# Side-chain swaps in a minibinder against a thioredoxin family protein

A phenylalanine on a target helix, close to a proline and a methionine, marked the binding site on this thioredoxin family protein from Alphaproteobacteria. A strand, loops and several charged residues bordered that nonpolar patch. All structures and binding effects described here were computed, and none was measured.

Target sequence: MARKLTLGVLMLLTSFLANAAGAWAAELLMFDDPNCVWCRRWTAEIGPGYSRSPEGQQAPLRRIQIRDQSKAGVALARPINATPTFVLVEDGQEVGRIAGYAGKDFFYPMLEELLRKLPEPAPLPGPPLRSTMRLP

Starting binder sequence: QNNYSFDYEFFEQQYQFLLRQLKKILAEAASGDSDDVEKKLAKLAKLFEKFRAIMKERMKAQQ

The 63-residue binder met the target with two helices, the first bearing interface residues 6 to 24 and the second residues 47 to 58. Each variant was built from and compared with the current lead, initially the starting design.

## Phe17Leu + Gln21Tyr + Glu57Arg

These swaps made the binder less likely to bind, by the model. Leu17 kept the contacts of Phe17 with target Phe106, Pro109 and Met110 but lost Glu113. Tyr21 gave up a hydrogen bond to target Glu113 and only grazed Pro109. Arg57 replaced a salt bridge to target Arg41 with neighboring positive charges. Any of these could have contributed.

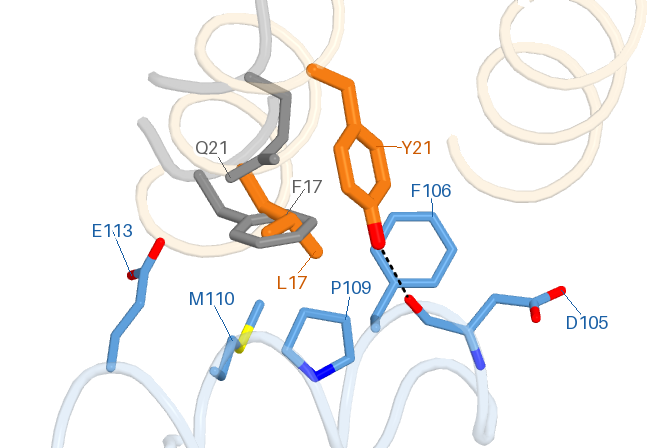
Phe17Leu and Gln21Tyr near target Phe106, Pro109, Met110 and Glu113, with old side chains gray, new ones orange and target residues blue. Each close-up shows one of several predicted models, with close polar atoms joined by dashes; the text follows the consensus of the predictions, so the two can differ.

## Gln13Leu

The model rated Gln13Leu less likely to bind. Gln13 had hydrogen-bonded to the target strand's backbone at Arg97 and Ala99 while touching Ile98 and Met110. Leucine rested against Ile98 and Ala99 but had no amide to make those bonds, which probably explained the decline.

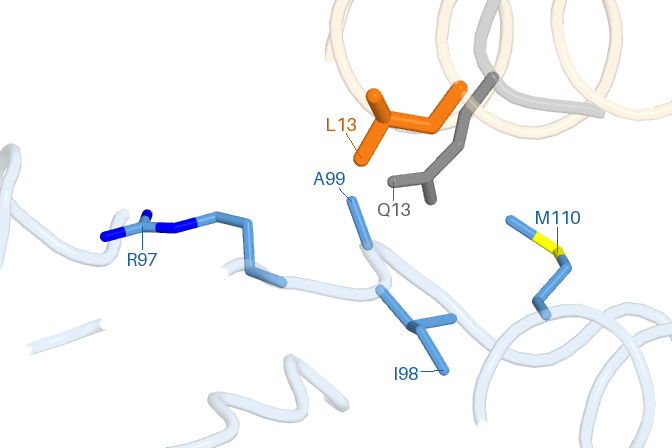
Gln13Leu beside target Arg97, Ile98, Ala99 and Met110.

## Glu9Ile + Phe10Met + Arg20Phe

This combination was about as likely to bind as the current lead, by the model, and was not kept. Ile9 and Phe20 gave up salt bridges to target Arg78 and Glu113, respectively, although Phe20 still touched Glu113. Met10 exchanged target Tyr101 for Ala99. The contacts did not explain why these losses were tolerated.

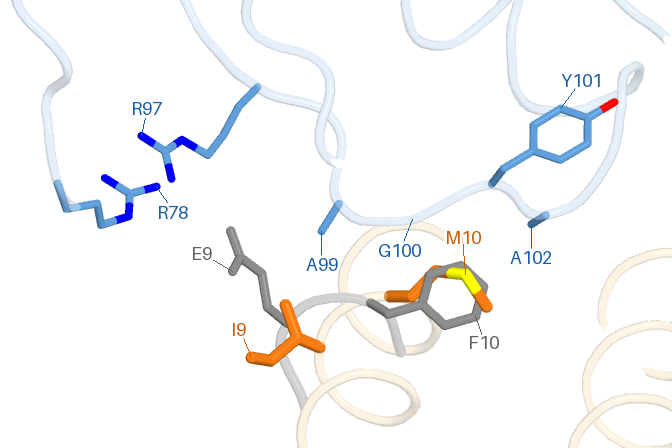
Phe10Met and Glu9Ile near target Arg78 and Ala99 through Ala102.

## Glu9Met + Phe17Arg + Glu57Lys

Binding became far less likely, by the model, which could not place this variant reliably. The swaps removed the acidic partners of target Arg78 and Arg41 and put a charge where a ring had covered the nonpolar patch. Their effects could not be separated.

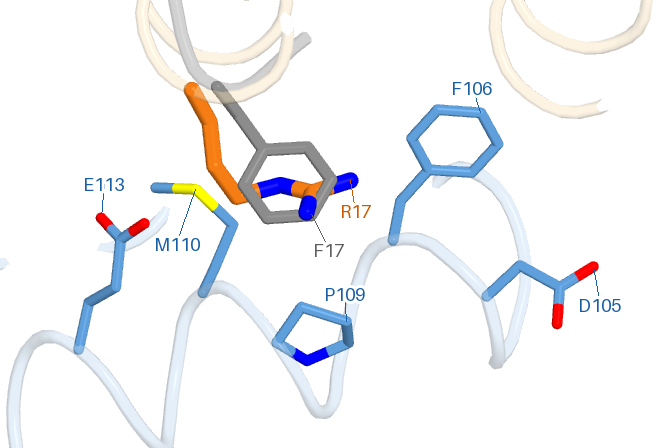
Phe17Arg with target Phe106, Pro109, Met110 and Glu113.

## Gln14Tyr

Gln14Tyr was more likely to bind, by the model, and became the current lead. Like glutamine, tyrosine touched target Ala102, Phe106 and Met110, but it also hydrogen-bonded to the backbone of Ala99 and Gly100. Its longer reach may have helped, although binder Phe10 lost contact with target Tyr101.

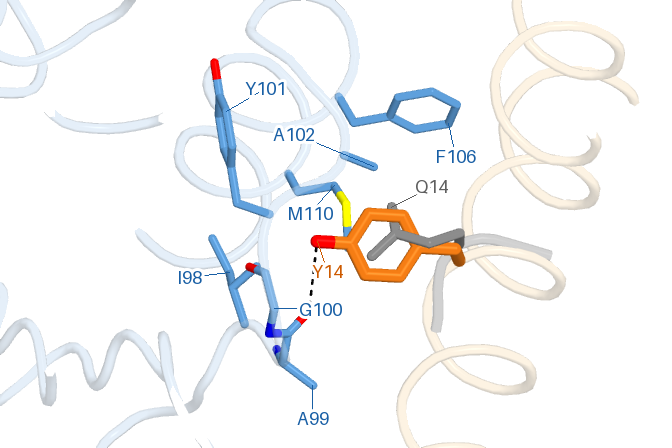
Gln14Tyr among target Ala99, Gly100, Ala102, Phe106 and Met110.

## Gln21His

Histidine at position 21 lowered the modelled likelihood of binding. Gln21 had hydrogen-bonded to target Glu113, whereas His21 made no lasting contact. The shorter, stiffer side chain probably could not reach that carboxylate at a suitable angle.

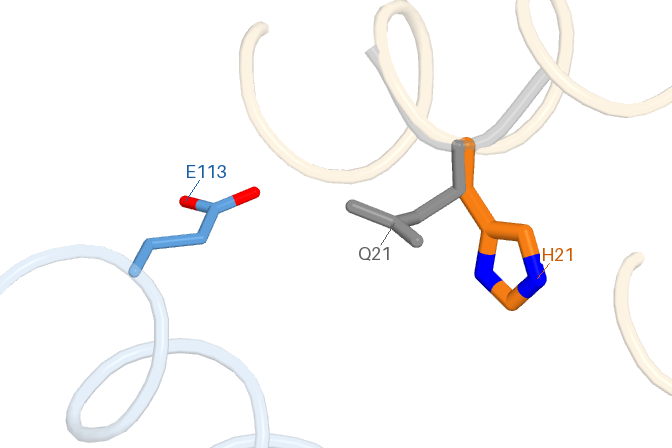
Gln21His next to target Glu113.

## Phe10Ala

With Phe10Ala, the model judged binding less likely. The ring had lain against target Gly100 and Ala102, while alanine touched only Ala99, which binder Phe6 no longer contacted. Binder Arg58 gained a hydrogen bond to the target's Tyr101 backbone, apparently too little to offset the lost packing.

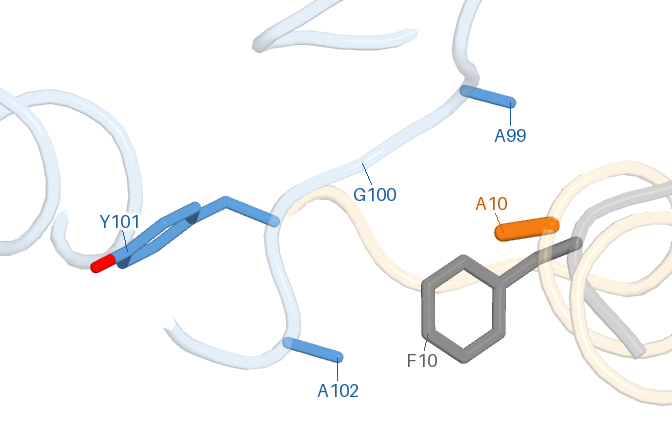
Phe10Ala beside target Ala99 through Ala102.

## Gln1Tyr + Phe17Ile + Lys50Tyr

This variant was far less likely to bind, by the model, and had no dependable bound position. Previously, Gln1 had touched target Asn81, Phe17 had covered the nonpolar patch and Lys50 had formed a salt bridge with target Asp105. Losing the ring or the charge pair was a plausible cause, but neither was isolated.

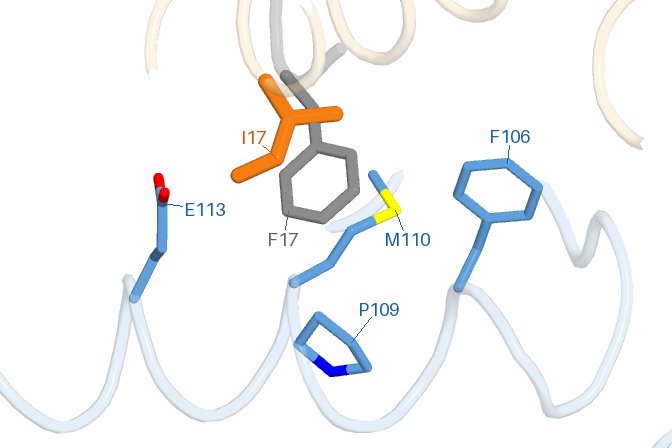
Phe17Ile with target Phe106, Pro109, Met110 and Glu113.

## Tyr14Val

Tyr14Val left the modelled likelihood of binding essentially unchanged, so Tyr14 stayed. Valine retained target Phe106 and Met110 but lost Ala102 and the backbone hydrogen bonds. New packing of binder Phe10 against target Tyr101, and of binder Lys50 against Asp105 and Phe106, may have compensated. The bonds alone therefore seemed an incomplete explanation for the earlier gain with tyrosine.

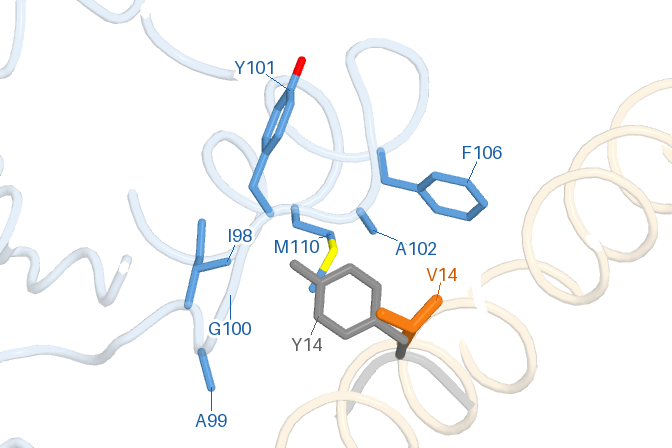
Tyr14Val among target Ala99, Gly100, Ala102, Phe106 and Met110.

## Phe17Leu

On its own, Phe17Leu was less likely to bind, by the model. Leucine touched target Pro109, Met110 and Glu113 but not Phe106. Hydrogen bonds from binder Gln13, Tyr14 and Gln21 to target Arg97, Ala99 and Glu113, respectively, also disappeared, despite some new packing elsewhere. The broad ring seemed to help seat the whole helix.

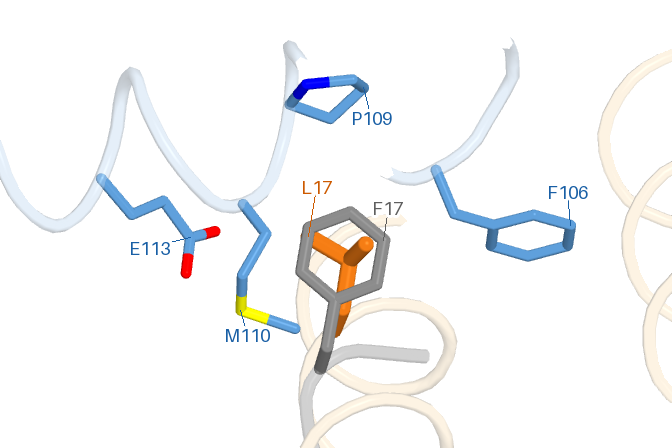
Phe17Leu against target Phe106, Pro109, Met110 and Glu113.

## Phe17Asn

The model found Phe17Asn far less likely to bind. Asparagine kept target Met110 and hydrogen-bonded to Glu113, but lost Phe106 and Pro109, and binder Gln21 lost its own bond to Glu113. A small polar group probably covered this nonpolar surface even more poorly than leucine had.

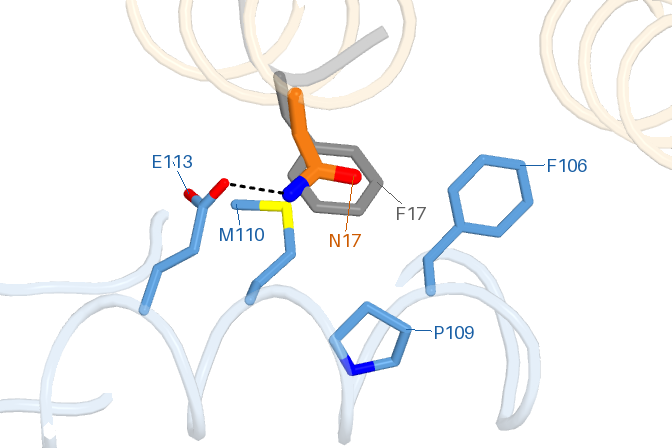
Phe17Asn facing target Phe106, Pro109, Met110 and Glu113.

## Phe10Pro + Phe17His + Phe51Ser

Together, these swaps made binding far less likely, by the model, and no trustworthy complex emerged. Phe10 had touched target Gly100 and Ala102, and both Phe17 and Phe51 had met target Phe106. Besides the loss of nonpolar rings, proline may have distorted the first helix.

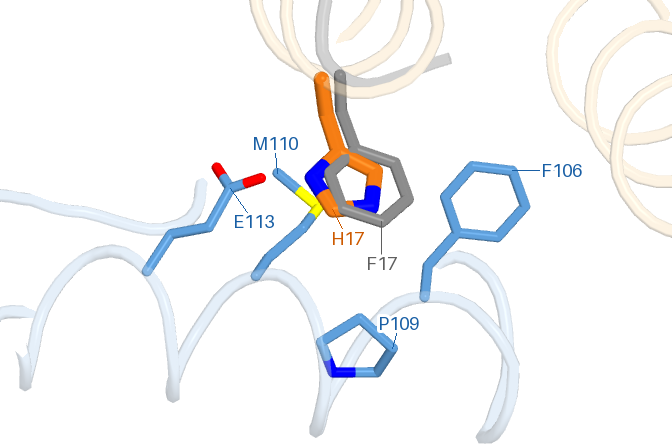
Phe17His with target Phe106, Pro109, Met110 and Glu113.

## Phe10Leu + Arg20Phe + Gln21Val

This set was less likely to bind than the current lead, by the model. Leu10 kept target Gly100 but lost Ala102, and binder Phe17 lost target Phe106. Phe20 touched target Glu113 without a salt bridge, and Val21 made no stable contact. Leaving Glu113 without either polar partner may have contributed.

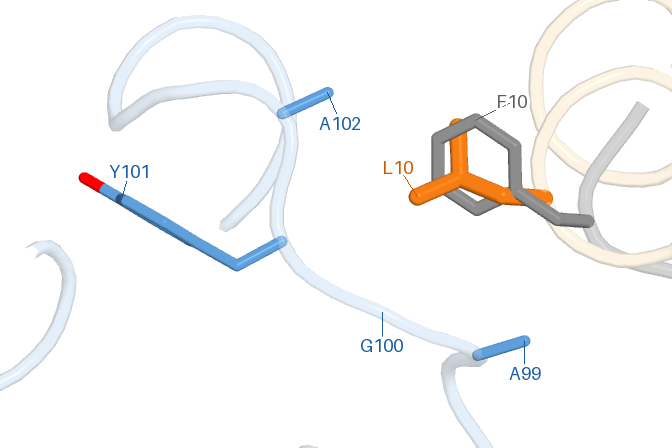
Phe10Leu beside target Ala99 through Ala102.

## Tyr14Arg

By the model, Tyr14Arg was about equally likely to bind, and tyrosine was retained. Arginine reproduced the backbone hydrogen bonds to target Ala99 and Gly100 and the contacts with Ala102, Phe106 and Met110. Like tyrosine, it offered a nonpolar stretch ending in a hydrogen-bond donor.

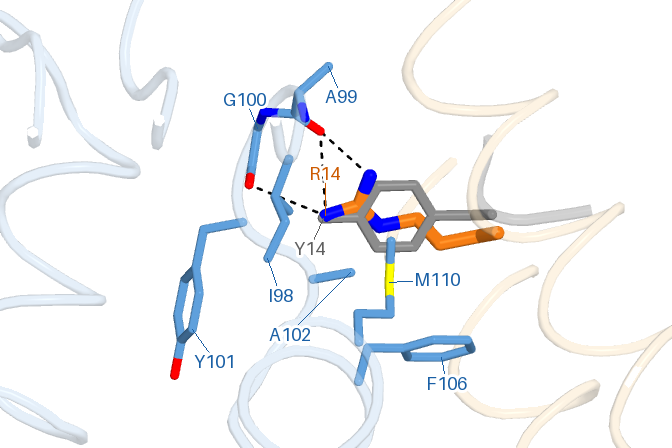
Tyr14Arg among target Ala99, Gly100, Ala102, Phe106 and Met110.

## Arg20Thr

Binding was less likely with Arg20Thr, by the model. The short threonine made no persistent contact, so the salt bridge to target Glu113 vanished, as did the hydrogen bond from binder Gln21. Since Phe20 had been tolerated in one combination, reach may have mattered as well as charge.

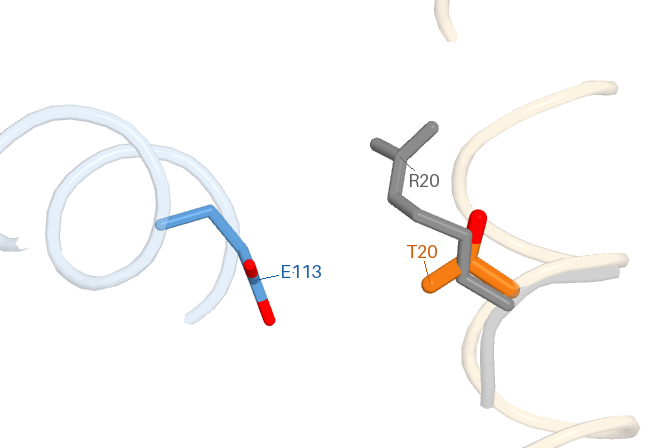
Arg20Thr next to target Glu113.

## Phe10Val + Tyr14Arg + Arg52Pro

The model rated this combination more likely to bind, and all three swaps entered the current lead. Val10 touched target Ala99 instead of Gly100 and Ala102, while Arg14 preserved the tyrosine's contacts. Position 52, in the second helix, had no regular target contact before or after. Binder Ile54 shifted from target Trp38 to Phe106, and binder Arg58 reached Ala102 and hydrogen-bonded to the Tyr101 backbone. The second helix may have settled more favorably, but no single swap could be credited.

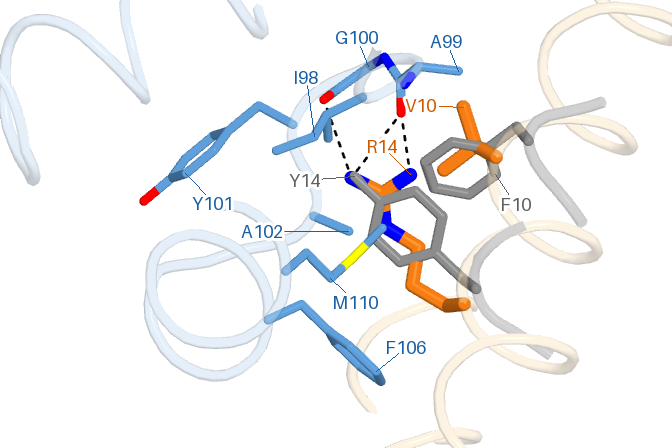
Tyr14Arg and Phe10Val near target Ala99 through Ala102, Phe106 and Met110.

## Arg14Tyr

Restoring tyrosine made the binder far less likely to bind, by the model, so Arg14 remained. Contacts at position 14 were unchanged, but binder Arg58 lost target Tyr101 and Ala102, and binder Ala61 lost target Trp38. Arginine and tyrosine had been interchangeable before, which suggested that arginine mattered in the presence of Val10, Pro52 or both, perhaps by influencing how the second helix sat.

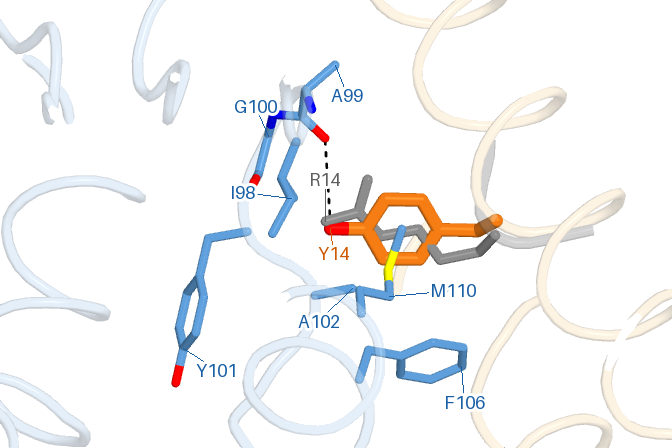
Arg14Tyr among target Ala99, Gly100, Ala102, Phe106 and Met110.

## The resulting design

The best design differed from the start by Phe10Val + Gln14Arg + Arg52Pro. It was far more likely to bind than the starting design, by the model, and its interface was predicted with confidence.

Final binder sequence: QNNYSFDYEVFEQRYQFLLRQLKKILAEAASGDSDDVEKKLAKLAKLFEKFPAIMKERMKAQQ

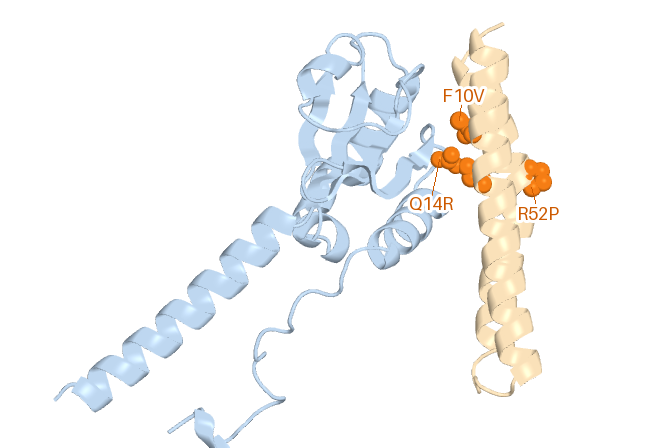
The whole final complex, with the target pale blue, the binder pale orange and side chains that differ from the start as orange spheres.

## What the predictions favored

The predictions favored a broad nonpolar ring at binder position 17, covering target Phe106, Pro109 and Met110. Binder Leu18, Leu47, Phe51 and Ile54 also surrounded Phe106, although none was varied alone. Along the target backbone from Arg97 to Gly100, the preferred partners were glutamine at binder position 13 and a long hydrogen-bond donor at 14, specifically arginine alongside Val10 and Pro52. In that setting, binder Arg58 also bonded to the target's Tyr101 backbone.

At the rim, the predictions favored the long polar side chains of binder Arg20 and Gln21 facing target Glu113. Binder Glu9, Lys50 and Glu57 paired with target Arg78, Asp105 and Arg41, respectively, but were changed only in combinations, so their individual value remained uncertain.

The swaps to avoid were smaller or polar residues at binder position 17, leucine at 13, a short side chain at 20, histidine at 21 and alanine alone at 10. Positive charge opposite target Arg41 appeared only in variants predicted to fare worse. Position 14 showed that a swap that was neutral in one design could have a large predicted effect in another.